The target is a bromo domain-containing protein from Strongyloidea.

Target sequence: MSDAIEKLSVRDTVEPFAYPVSLEAFPDYAANIDYPVDLDTIANRLRSGFYRRLKSLHQDIRHIAIAAEQFNEPTSAIVRNSRVVVETLIRFSR

Starting binder: SRMHRAIEDFIIAFLDSLKALRRRRSMSDEAVEAIFESLLDRARELRAAAEDLAEDDDVDPEEAAERLDFIDELIDFLERQIERARRRIRREQ

A model of the two together, with the target as the first chain:
């Protein structure tokens, strides 16, 4: 049984990535992050047919972890959780 | 393709479910059950598409088997969440 699937259902694992990072709460976020993206934005793009190729979807998903790595300490829980989220979603679609 | 559409449908349903479960404390057990039942329906469509793809001569049989195994783990997890919710509903009746 995959620990990744069970971890993904835990609210705290996914919560930091569910919606766009608040620029009110983190005003320097946009200056530090090359490509901000979140799960809600990806879902809306899927619904609208934005992704024409699976590769494009995967690139957006991977940017969740890239942004977390750019803004946070490499050993932090948020970076580890971002990698779990990305790995699991990519596995669903590989 | 069928597999591509099944992946997109599952990911959309999964992300919508995570958004709903953010308010899990205020949700009835019936609402929680319904969320996991919807995900299970999408996971079963994903499995059916993966089975069709596995019969394609161009697909590596080992990759196809690994994909089906992962989807079966997902289905097992979802069935457990549904049963947990159903047990809570029965205790409240």
């Amino acid at each position: 049984m995959s620990d990744a699937i069970e971890k993904l259902s835990v609210r705290d694992t996914v919560e930091p990535f569910a919606y766009p990072v608040s620029l009110e709460a983190f005003p320097d976020y946009a200056a530090n992050i090359d490509y901000p993206v979140d799960l809600d934005t990806i879902a809306n793009r899927l619904r609208s047919g934005f992704y024409r190729r699976l590769k494009s979807l995967h690139q957006d998903i991977r940017h969740i972890a890239i942004a977390a790595e750019q803004f946070n300490e490499p050993t932090s829980a948020i970076v580890r959780n971002s990698r779990v989220v990305v790995e699991t979603l990519i596995r669903f679609s590989r | 393709s069928r597999m591509h559409r099944a992946i997109e449908d599952f990911i959309i349903a999964f992300l919508d479910s995570l958004k709903a479960l953010r308010r899990r404390r205020s949700m009835s057990d019936e609402a929680v059950e319904a969320i996991f039942e919807s995900l299970l329906d999408r996971a079963r469509e994903l499995r059916a598409a993966a089975e069709d793809l596995a019969e394609d001569d161009d697909v590596d049989p080992e990759e196809a088997a690994e994909r089906l195994d992962f989807i079966d783990e997902l289905i097992d997890f979802l069935e457990r969440q549904i049963e947990r919710a159903r047990r809570r509903i029965r205790r409240e009746q």

Whether a change helped or hurt binding was predicted by computer, as were the structures, and none of it was checked by measurement.

The first trial made the changes I12F and L18Q in the binder's first helix, and the variant underperformed the starting design in silico. I12 had packed against the target's L46 and R47, and L18 against its V14. The variant had no reliable pose, so its contacts could not be read. A bulky ring at 12 or a polar amide at 18 might each have disturbed the packing.

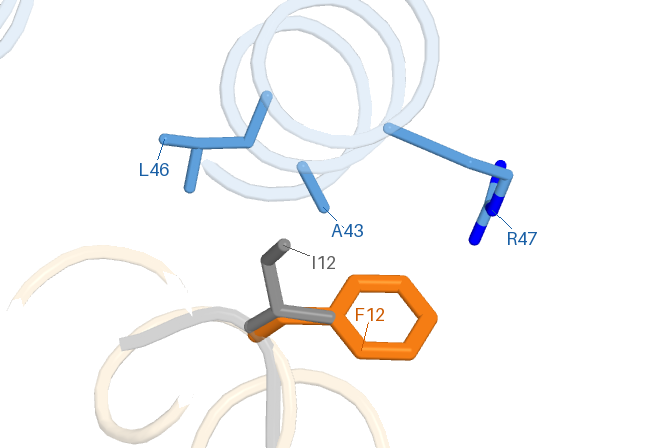
I12F is shown near the target's A43, L46 and R47, with the old side chain gray, the new one orange and target residues blue. These views use one predicted model apiece and draw its polar contacts as dashes; the discussion ignores those that don't recur across predictions.

Pairing F10Y with I12F underperformed the starting design by a wide margin. The binder's F10 had rested on the target's F92, and tyrosine added a hydroxyl to that nonpolar contact. Again no pose could be trusted. I12F was common to both setbacks, which made it a suspect, though it was never tested alone.

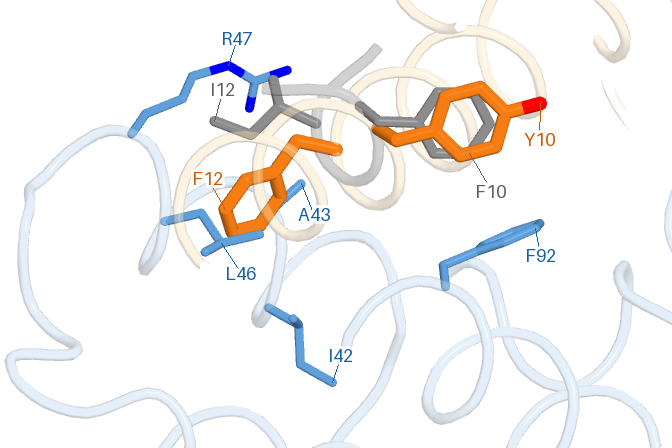
I12F and F10Y are laid onto the earlier design's pose, with the target's I42, A43, L46, R47 and F92.

F14H with F70M also underperformed. In the first helix, F14 had packed on the target's L8 and L89, while F70 in the third helix lay against its I5, R91 and F92. Giving up both phenyl rings may have cost nonpolar packing, but the model was too uncertain to show it.

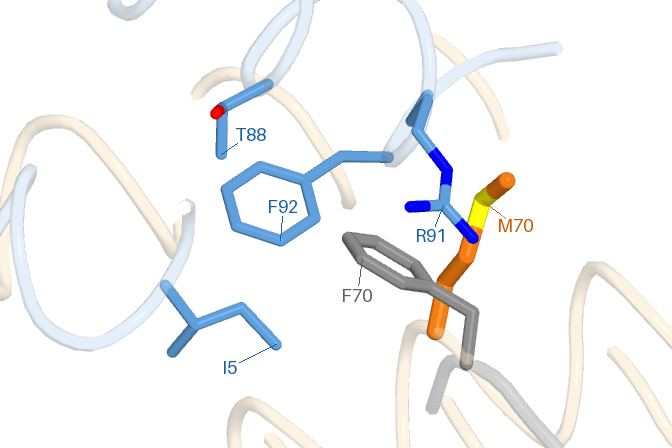
F70M is laid onto the earlier design's pose, beside the target's I5, T88, R91 and F92.

Next came I11M and R22H, which together outperformed the start in silico and gave a new working design. I11 had touched the target's L46, whereas the longer, more flexible methionine reached its L89 and S93. At 22, arginine had packed on the target's E15 and Y19 and formed a salt bridge with E15, while histidine only grazed its R11. The gain despite that lost bridge suggested a better fit at 11, although the two effects could not be separated.

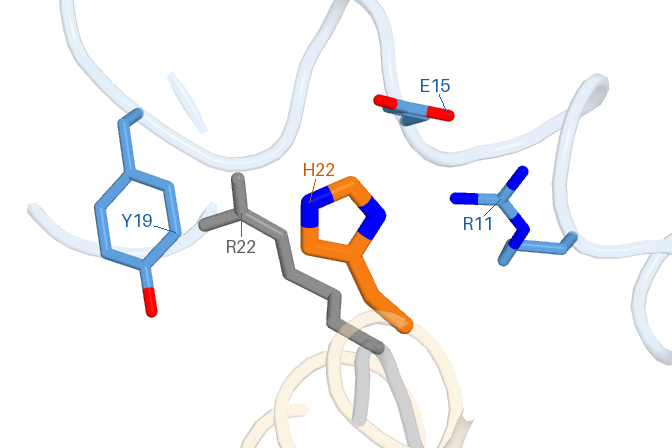
R22H is shown with the target's R11, E15 and Y19.

I12L and K19L, both in the first helix, outperformed that design and were carried forward. Leucine at 12 kept the contacts with the target's L46 and R47 and added A43. K19 had packed on the target's Y19 and formed a salt bridge with D40, but it also sat near the positively charged R47. L19 instead packed on the target's A18, L39 and D40, while the binder's L15 let go of L39. Closer nonpolar packing and less repulsion plausibly outweighed the lost salt bridge.

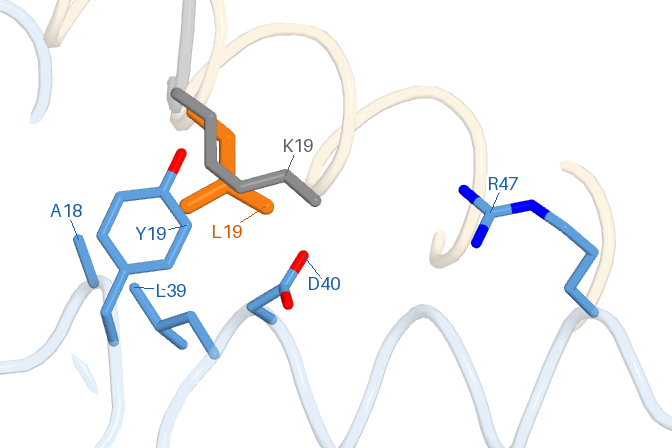
K19L is shown among the target's A18, Y19, L39, D40 and R47.

A trial of E8W with L18S underperformed the working design. The binder's E8 had packed on the target's L46, and tryptophan spread further, onto Y51, R53, L54 and L57. The small, polar serine, however, lost L18's hold on the target's L8 and V14, and the binder's L15 came away from I42. Extra surface at one spot apparently did not repay packing lost elsewhere.

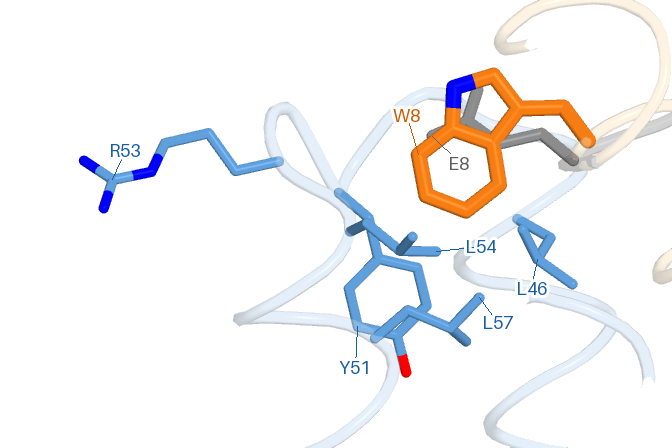
E8W is shown with the target's L46, Y51, R53, L54 and L57.

In the third helix, the combination of R67V and F70R underperformed in silico. R67 had made a hydrogen bond to the backbone of the target's R94, whereas valine merely brushed F92. R70 kept phenylalanine's contacts with the target's R91 and F92 and bonded to R91's backbone, but it lost I5 and brought positive charge near R91 and R94. The binder's L74 also left F92. Either change could have been responsible.

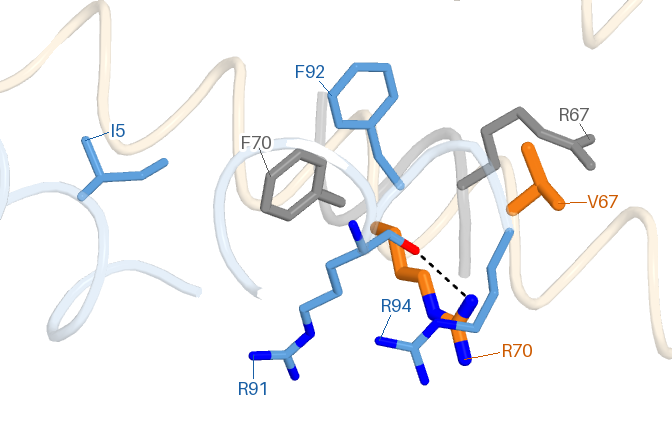
F70R and R67V are shown with the target's I5, R91, F92 and R94.

The variant carrying L12M and F14V underperformed too. Methionine at 12 held the target's L46 and R47 but missed A43. F14 had spanned the target's L8, L89 and F92, and the much smaller valine reached only F92. Nearby contacts shifted, with the binder's M11 trading L46 for S93. Thinner packing at both changed positions was a likely cause.

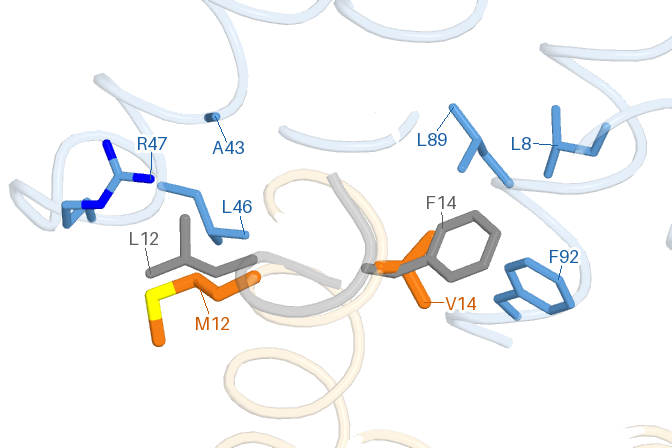
L12M and F14V are shown with the target's L8, A43, L46, R47, L89 and F92.

D76Y and Q81Y, in the third helix, roughly matched the working design and were not kept. Neither residue at 76 made steady contact with the target, and both residues at 81 only skimmed its E6. The added rings seemed to have little to pack against.

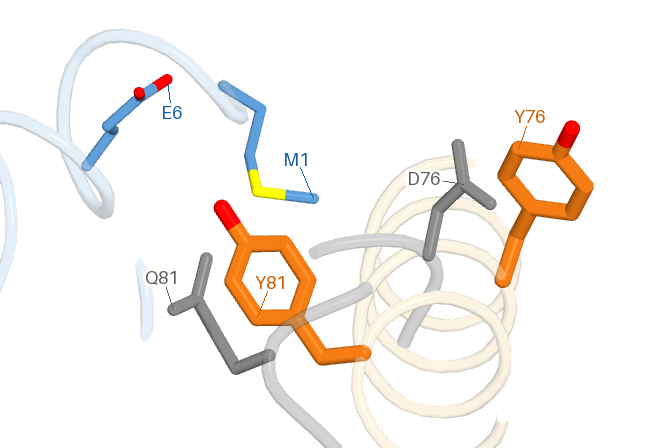
Q81Y and D76Y are shown with the target's M1 and E6.

With F14Y and R80Q, the binder underperformed in silico. Tyrosine at 14 still touched the target's L8 and L89 but lost F92, and glutamine at 80 gave up a salt bridge with its E6. New contacts elsewhere, including the binder's L15 on the target's L39, did not make up the difference. The hydroxyl may have suited this nonpolar patch poorly, though the missing bridge could also explain the result.

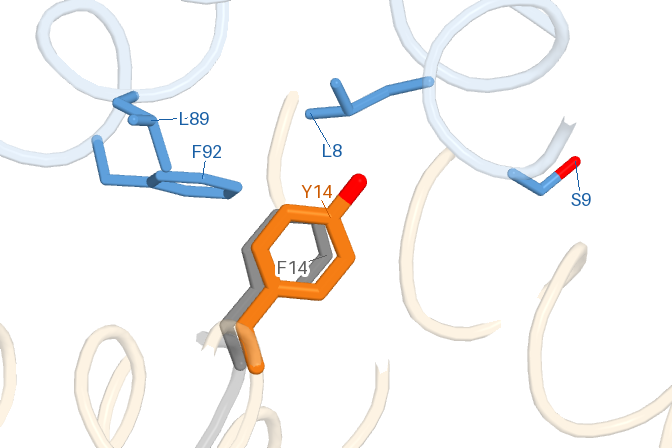
F14Y is shown with the target's L8, S9, L89 and F92.

L19T plus Q81R underperformed the working design. Leucine had packed on the target's A18, L39 and D40, but the shorter, more polar threonine made only glancing contact with A18 and Y19. Position 81 stayed marginal, moving from the target's E6 to S9, so the loss at 19 looked the likelier cause.

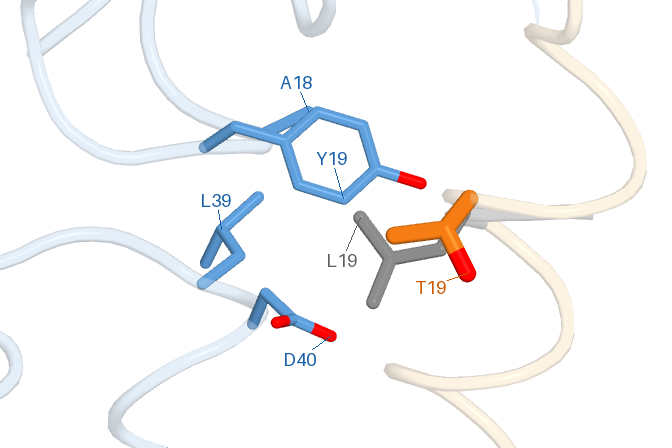
L19T is shown with the target's A18, Y19, L39 and D40.

On its own, D16E came out about level with the working design, which stayed as it was. Both acids formed a salt bridge from the first helix to the target's R47, suggesting that the pairing tolerated an extra methylene. Small shifts around the target's Y19 and R11 had no clear net effect.

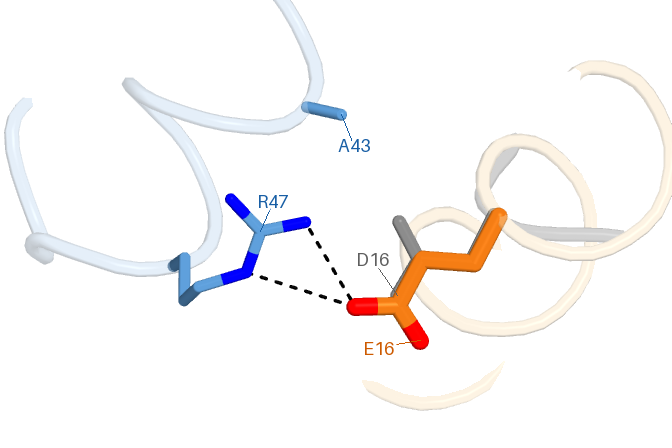
D16E is shown with the target's A43 and R47.

Shortening two side chains, through L12V and E73D, gave a variant that underperformed. Valine at 12 kept the target's L46 and R47 but lost A43, while either acid at 73 packed on the target's M1. Of the residues modelled with a reliable pose at 12, only leucine reached A43, which pointed to shape mattering as well as greasiness.

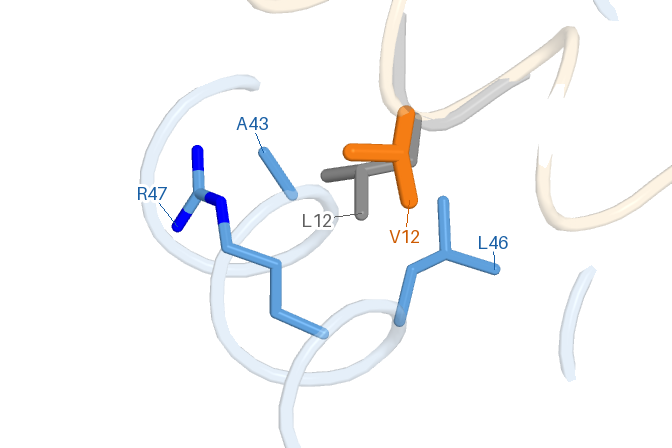
L12V is shown with the target's A43, L46 and R47.

R25P combined with F70R outperformed the working design in silico and replaced it. In the loop after the first helix, proline removed a positive charge near the target's R11 and touched that residue lightly. R70 gave up phenylalanine's contacts with the target's I5 and F92, but packed on R91 and R94 and hydrogen bonded to the backbone of both. The binder's E73 gained a salt bridge with R91, though its F10 left F92 and its M11 moved from L46 to S93. Since F70R had underperformed alongside R67V, the difference may have come from keeping R67, from relieving the repulsion at 25, or both.

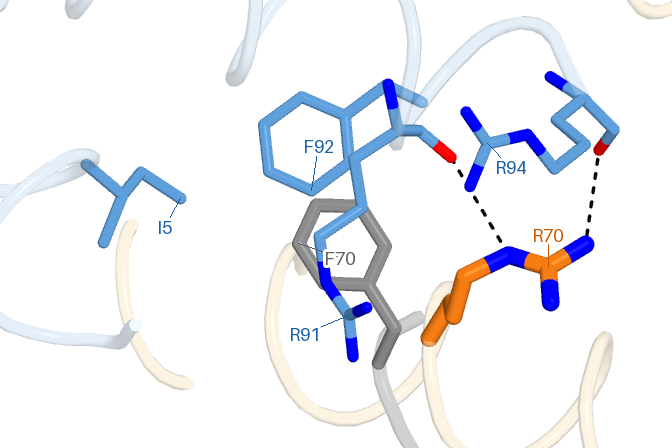
F70R is shown with the target's I5, R91, F92 and R94.

The single change H22V outperformed this design and was kept. Histidine had been linked to the target's R11 by a backbone hydrogen bond, whereas valine packed on its V14, E15 and A18. The binder's L18 also gained contact with V14, while F14, R70 and F77 each lost an interaction. Here the gain belonged to one change, probably because a compact nonpolar side chain fitted this face of the target's helix.

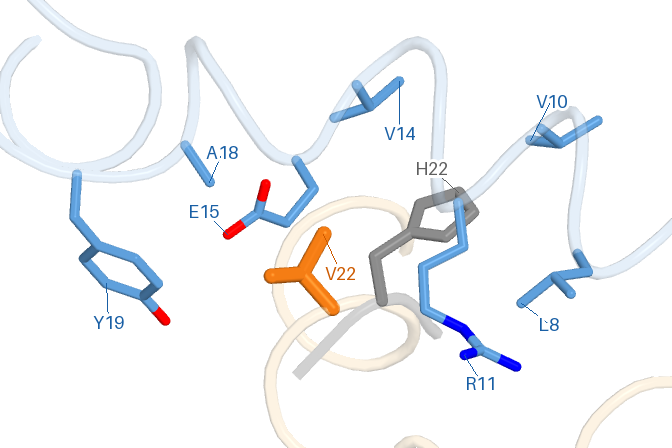
H22V is shown with the target's L8, V10, R11, V14, E15, A18 and Y19.

Making L46A and R67F in the binder produced a variant that underperformed badly. Position 46, in the second helix, had no steady target contact before or after. R67 had lightly touched the target's R94, and phenylalanine just reached F92. The binder's L19 and R23 lost the target's Y19, while its F10 and M11 gained packing. These shifts hardly explained so large a drop, and alanine may instead have weakened the binder's own core.

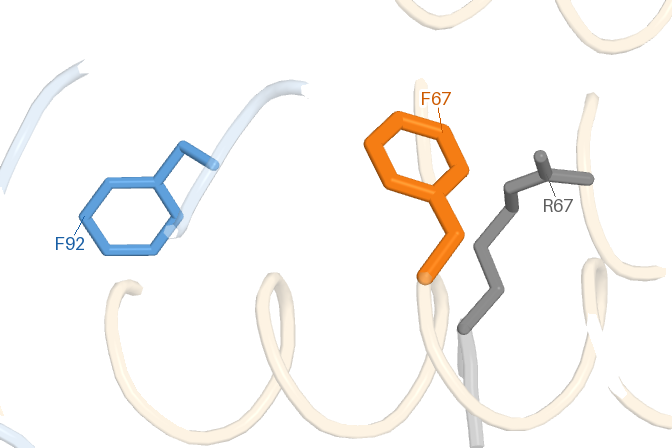
R67F is shown near the target's F92, with the old binder laid onto the new pose.

The best design was the one reached with H22V. It carried I11M, I12L, K19L, R22V, R25P and F70R relative to the start, which it far outperformed in silico, and its predicted interface was confident.

Final binder: SRMHRAIEDFMLAFLDSLLALVRRPSMSDEAVEAIFESLLDRARELRAAAEDLAEDDDVDPEEAAERLDRIDELIDFLERQIERARRRIRREQ

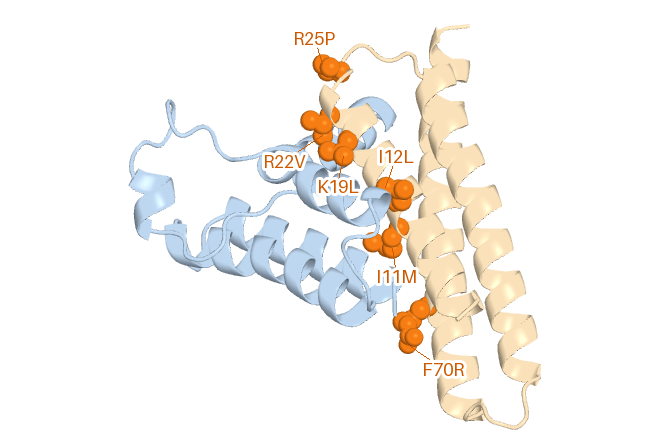
The whole final complex is shown with the target pale blue, the binder pale orange and side chains that differ from the start as orange spheres.

For this target, the predictions favored a first helix with a closely fitted nonpolar face. That meant methionine at binder position 11 against the target's L89 and S93, leucine at 12 against A43, L46 and R47, and phenylalanine at 14 against L89 and F92. Further along, leucines at 15, 18 and 19 and valine at 22 covered the target's I42, V14, L39 and A18. Most changes were tested in pairs, so the preference for valine at 22 had the most direct support.

Around that face, the models favored either acid at binder position 16 for the target's R47, and an uncharged proline at 25 beside its R11. Arginine at 70 reached the backbone of the target's R94, next to a salt bridge from the binder's E73 to R91. The binder's R84, R87 and D29 paired with the target's E6, D3 and K7, respectively.

The predictions argued against replacing F14, putting phenylalanine, methionine or valine at 12, or placing small polar residues at 18 or 19. Variants that replaced the binder's R67 or L46 also fared poorly, and aromatic rings at 76 and 81, where the target was largely out of reach, brought no predicted benefit.